# A minibinder against prefoldin subunit alpha

## The starting interface

The starting design is a 90-residue minibinder modelled against prefoldin subunit alpha from a Candidatus Helarchaeota archaeon. All structures and binding outcomes described here are computed predictions, not measurements.

Target sequence: MNQMPQSARDRINLLISASKEYEAQAEQIQMQLELIGQSMAATRITGETIEQLKDLQDGQEILLPLGNLAFIKAKIMDSSNVIVNVGASINIEKPNDKAKEDIDKRLEELTKSQMQLRQALQQIIQKVQQIRNEIEKVATAMQQGQQPPAVGS

Starting binder sequence: MSRKERLIRKFRRRLRGELENFRQNVLGGGMNSEARIRRMAESQYQQFLQMAFLFMGDFSEEEIAEFLEELREIFEDFLRELLEEVRRRR

Binder helix 1 makes mostly polar contacts with target Arg44, Glu48, Gln52, Gln114 and Arg118. A loop passes target Glu34 and leads into helix 2, which follows the target's helical surface from Glu34 to Gln52 and reaches Ile62 and Phe71 on its strands. Each variant carries substitutions in the binder and is compared with its parent, the best design up to that point.

## Helix 2 and the connecting loop

The first variant combines Met40His and Gln50Phe. Met40 lies against target Glu34 and Gln38, while Gln50 has no consistent partner. With these substitutions, predicted binding appears diminished. His40 hydrogen-bonds to both target residues and Phe50 meets target Pro65, but binder Leu54 leaves target Ile62. The lost hydrophobic contact may outweigh the additions, though neither substitution is isolated.

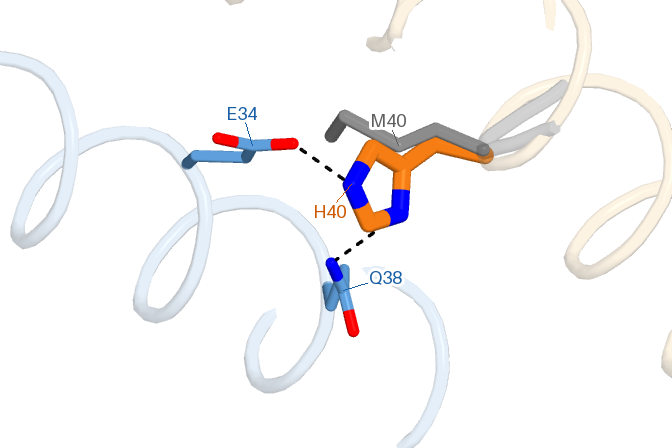
Met40His beside target Glu34 and Gln38, with the old side chain gray, the new one orange and target residues blue. Each close-up shows one of several predicted models, with close polar atoms joined by dashes; a bond that most other predictions lack is treated as absent in the text.

Gly29Thr and Arg36Tyr replace a loop glycine that skims target Gln30, Leu33 and Leu121, and an arginine paired with target Glu34. This variant should bind less avidly than the parent. Thr29 reaches Gln30 and Leu33, but Tyr36 touches Glu34 without a salt bridge, and the binder's hydrogen bonds to target Arg118 disappear. Lost charge pairing or a less flexible loop could be responsible.

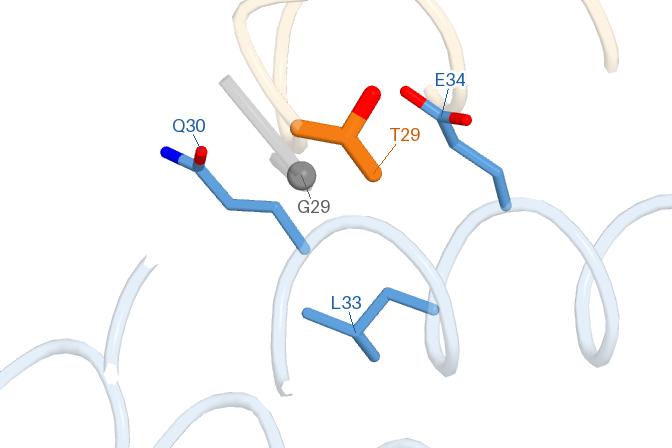
Gly29Thr with target Gln30, Leu33 and Glu34.

Phe55Leu alters a ring resting on target Thr49, Gln52 and Leu56. Here, predicted binding deteriorates. Leu55 retains only Gln52, and new salt bridges from binder Lys10 and Arg14 to target Glu48 do not compensate. The smaller side chain probably cannot span this patch.

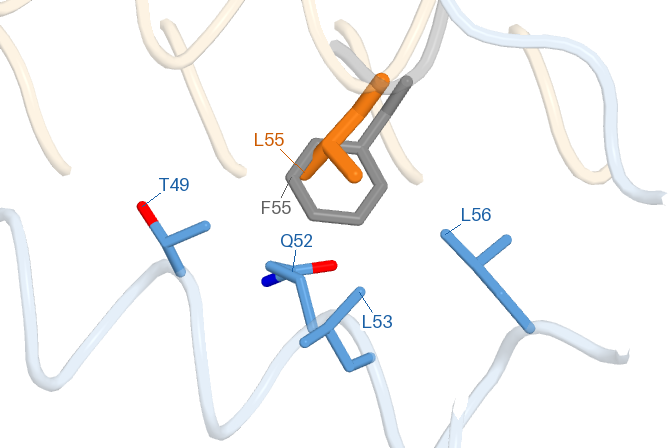
Phe55Leu with target Thr49, Gln52, Leu53 and Leu56.

Met40Ala shortens the side chain lying against target Glu34 and Gln38. The variant is predicted to hold the target about as well as the parent. Ala40 only grazes these polar residues, suggesting that methionine contributes little here.

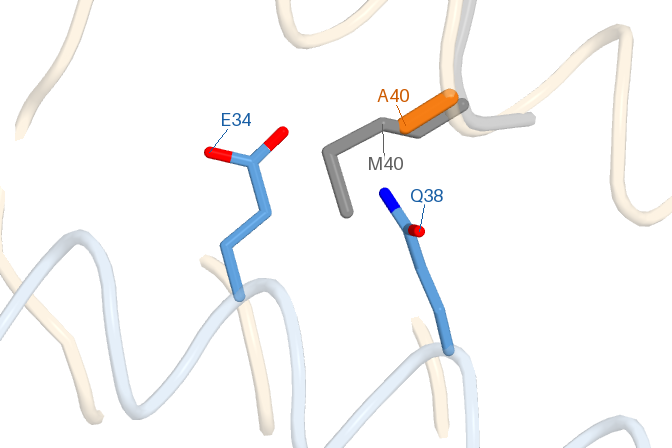
Met40Ala with target Glu34 and Gln38.

The next variant pairs Asn21Glu, at a contact with target Arg44, with Met40Leu, again beside target Glu34 and Gln38. Modelled binding appears essentially unaffected. Glu21 lies against Arg44 without forming a salt bridge, and Leu40 just brushes Gln38. Placing opposite charges together evidently does not guarantee a useful pair.

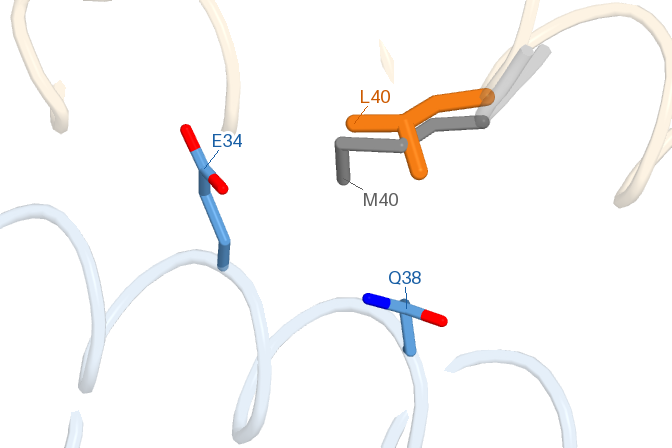
Met40Leu with target Glu34 and Gln38.

## Helix 1 at target Arg44 and Glu48

Arg14Tyr and Asn21Glu change residues touching target Glu48 and Arg44, respectively. This variant should bind about as avidly as the parent. Tyr14 contacts target Ile45 and Glu48 and hydrogen-bonds to the backbone of Arg44 and Ile45, while Glu21 stays on Arg44. The added contacts may merely replace what arginine provides.

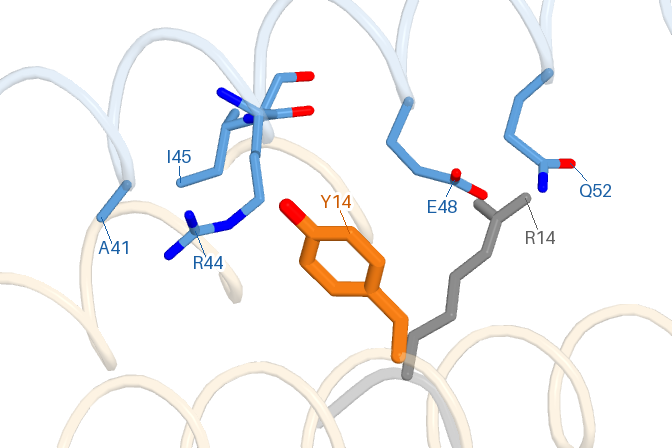
Arg14Tyr with target Arg44, Ile45 and Glu48.

Glu18Pro replaces a residue that forms a salt bridge with target Arg44 but also sits near the negative charge of target Glu48. The predicted result is weaker binding. Pro18 has no lasting contact with the target. Besides removing the bridge, proline lacks a backbone amide hydrogen and probably disturbs helix 1. None of the substitutions so far is retained.

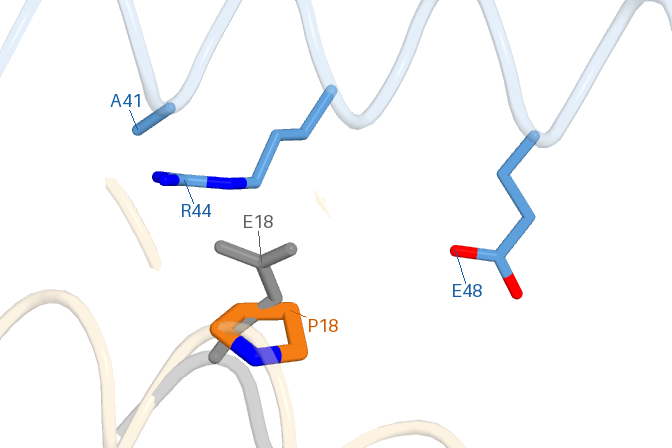
Glu18Pro with target Ala41, Arg44 and Glu48.

## The target's strands and adjoining helices

Gly57Ala adds a methyl group in the loop after helix 2, where glycine makes only glancing contact with target Glu61, Ile62 and Leu63. The variant is predicted to hold the target better than the parent. Ala57 settles against these strand residues, and binder Gln50 gains a hydrogen bond to the backbone of target Gly67. The methyl group plausibly fills a small gap and steadies the loop. This variant becomes the parent.

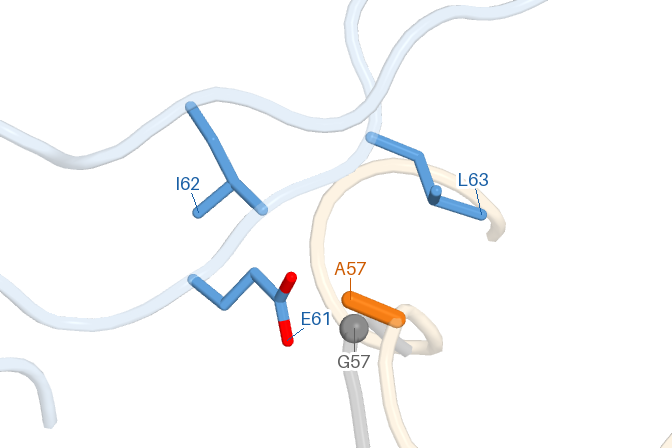
Gly57Ala with target Glu61, Ile62 and Leu63.

Asn25Lys and Phe53Tyr alter a hydrogen-bonding partner of target Gln114 and Arg118, and a ring lying on target Phe71. In their presence, predicted binding appears greatly diminished. Lys25 gives up those bonds and touches target Gly37, while binder Gln24 also releases Arg118. Tyr53 keeps Phe71 and adds target Leu63. A positive charge near Arg118, or a hydroxyl among nonpolar residues, may explain the loss.

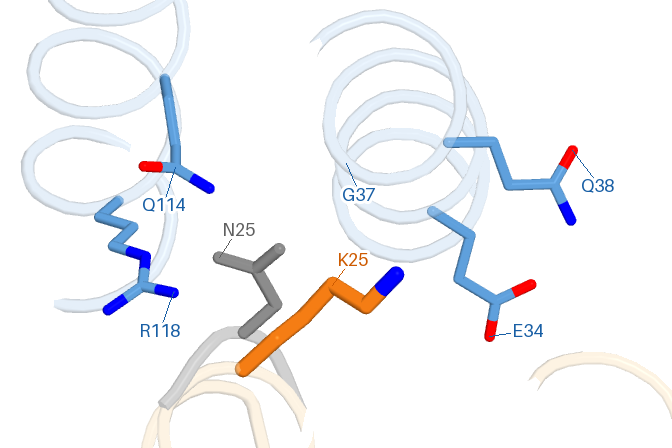
Asn25Lys with target Gly37, Gln114 and Arg118.

Gln47Arg changes a residue lightly touching target Ala42 and Ile45, and Ala57Asp changes the contact with target Glu61, Ile62 and Leu63. This variant should bind far less avidly than the parent. Arg47 lies more fully against Ala42 and Ile45. Asp57 retains only the similarly charged Glu61, and a backbone hydrogen bond between binder Leu54 and target Leu63 is lost. Repulsion at the strand is a likely cause, although Arg47 may contribute.

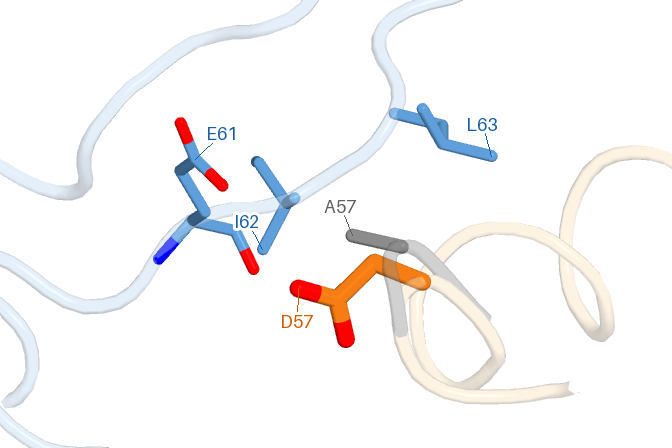
Ala57Asp with target Glu61, Ile62 and Leu63.

Asn21Tyr and Met40Ser revisit the contact with target Arg44 and that with target Glu34 and Gln38. Here, predicted binding improves. Tyr21 rests on Arg44, Ser40 makes little contact, and binder Gly30 gains a backbone hydrogen bond with Glu34. An aromatic ring can suit arginine's flat, charged group, and serine may leave the loop more room, but their effects cannot be separated. Both enter the parent.

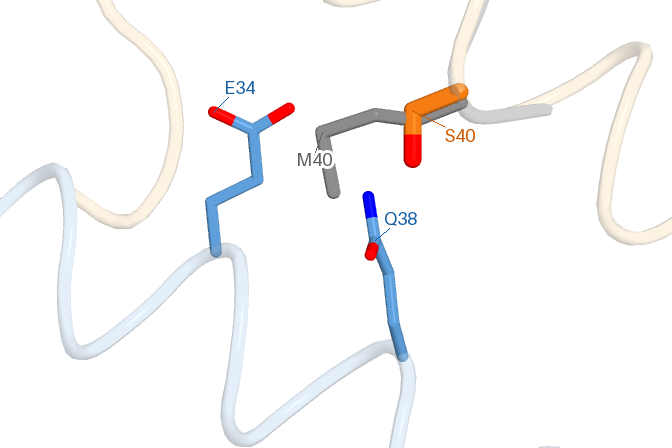
Met40Ser with target Glu34 and Gln38.

Met31Phe changes a loop residue touching target Glu34, while Leu54Ile changes one that contacts target Ile62 and shares a backbone hydrogen bond with target Leu63. The variant is expected to hold the target better than the parent. Ile54 preserves its predecessor's contacts and adds target Pro65, and binder Gln50 reaches target Phe71. Phe31 stays on Glu34, and its backbone and that of binder Gly29 bond to target Gln30. A closer fit at either site could explain the gain, and both substitutions are carried forward.

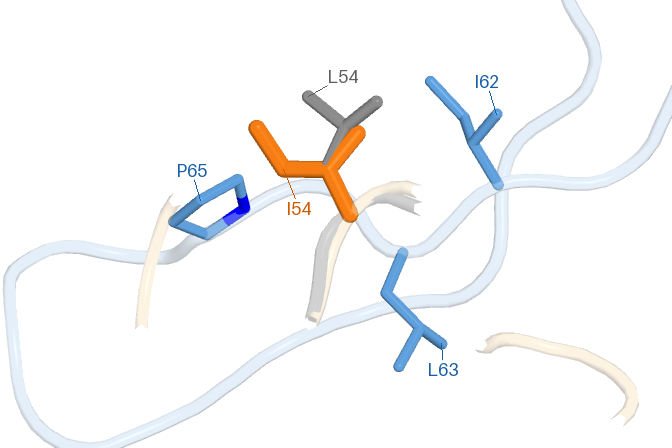
Leu54Ile with target Ile62, Leu63 and Pro65.

## Along the target's helical face

Ser40Leu and Phe48His replace residues that graze target Gln38 and Ile45, respectively. With this pair, modelled binding appears diminished. Leu40 presses against target Glu34 and Gln38, while His48 remains peripheral. Binder Asn25, Gly30 and Phe31 lose hydrogen bonds to the target. Leucine is tolerated in an earlier variant, so any crowding would depend on this parent; histidine could instead weaken the binder's own packing.

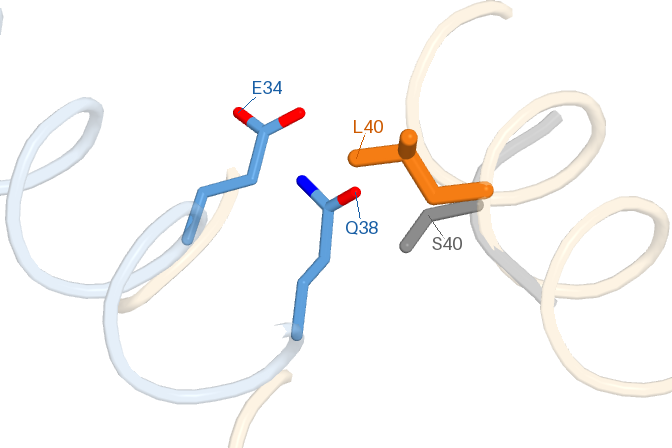
Ser40Leu with target Glu34 and Gln38.

Asn25Tyr replaces an amide that now hydrogen-bonds to target Gln114 and the backbone of target Leu33. This variant should bind less avidly than the parent. Tyr25 bonds to the backbone of target Leu33, Glu34 and Gly37, but only leans on Gln114, and binder Gly29 and Gly30 lose their hydrogen bonds to the target. The ring may be too bulky for this site.

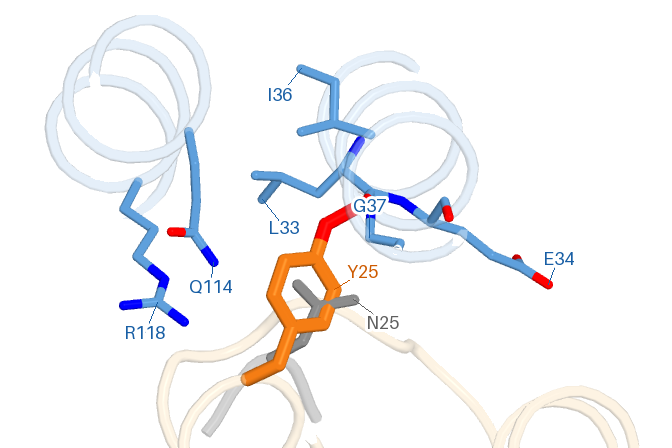
Asn25Tyr with target Leu33, Glu34, Gly37 and Gln114.

Met51His alters a contact with target Ile45. Predicted binding holds about steady, and the parent stands. His51 keeps that contact, while binder Arg14 trades its salt bridge with target Glu48 for a hydrogen bond to target Gln52. Either side chain seems able to cover Ile45.

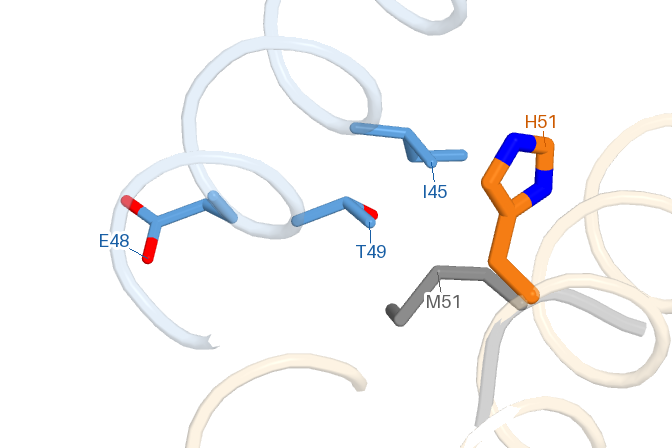
Met51His with target Ile45, Glu48 and Thr49.

Asn25Glu and Phe53Lys replace the partner of target Leu33 and Gln114 and the ring on target Phe71. The variant is predicted to hold the target about as well as the parent and is not retained. Lys53 still contacts Phe71, perhaps through its aliphatic stem. Glu25 touches target Gly37, but the hydrogen bonds of binder positions 25, 30 and 31 are lost. The contacts do not explain why this is tolerated.

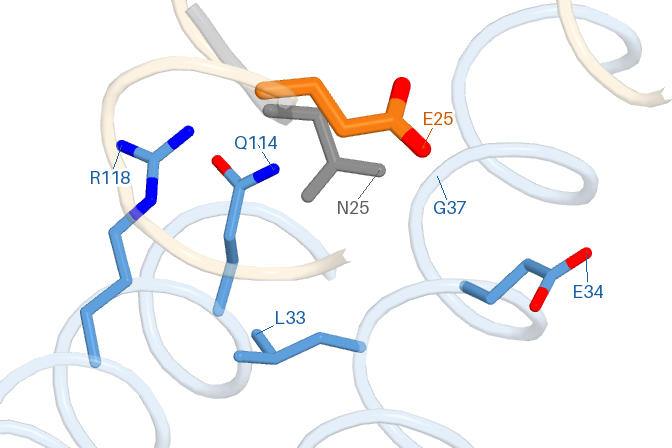
Asn25Glu with target Leu33, Gly37, Gln114 and Arg118.

## The resulting design

The best design carries Asn21Tyr, Met31Phe, Met40Ser, Leu54Ile and Gly57Ala. It is predicted to bind far better than the starting design, and its interface is modelled with confidence.

Final binder sequence: MSRKERLIRKFRRRLRGELEYFRQNVLGGGFNSEARIRRSAESQYQQFLQMAFIFMADFSEEEIAEFLEELREIFEDFLRELLEEVRRRR

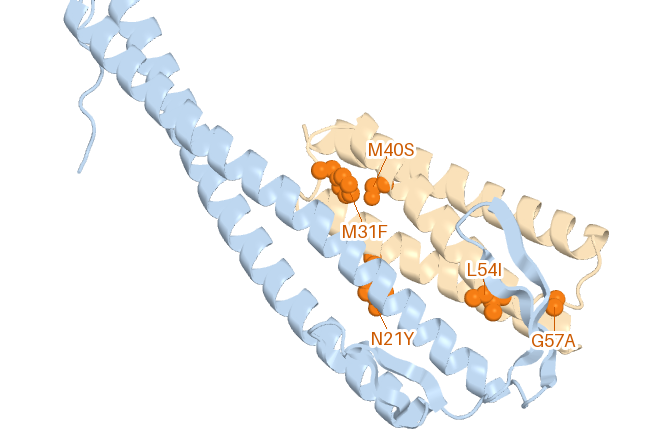
The final complex, with the target pale blue, the binder pale orange and side chains that differ from the start as orange spheres.

## What the target favors

The predictions favor close, nonpolar contact around the end of binder helix 2. Position 55 prefers phenylalanine to leucine across target Thr49, Gln52 and Leu56, and position 57 prefers alanine to glycine against target Glu61, Ile62 and Leu63. Binder Ile54 extends this surface to target Pro65.

Along the target helices, the favored design pairs binder Glu18 with target Arg44 and binder Arg36 with target Glu34. It also has aromatic rings at binder positions 21 and 31, although these, like Ile54, are supported only in combination. Position 25 suits asparagine, with glutamate tolerated in a double substitution. Position 40 needs no large side chain, and position 51 accepts methionine or histidine.

The predictions argue against proline at binder position 18 and tyrosine at 25. On evidence from paired substitutions, they also discourage an acidic residue beside target Glu61 and a basic one near target Arg118. Extra contacts alone are a poor guide, since several variants gain them while predicted binding stalls or falls.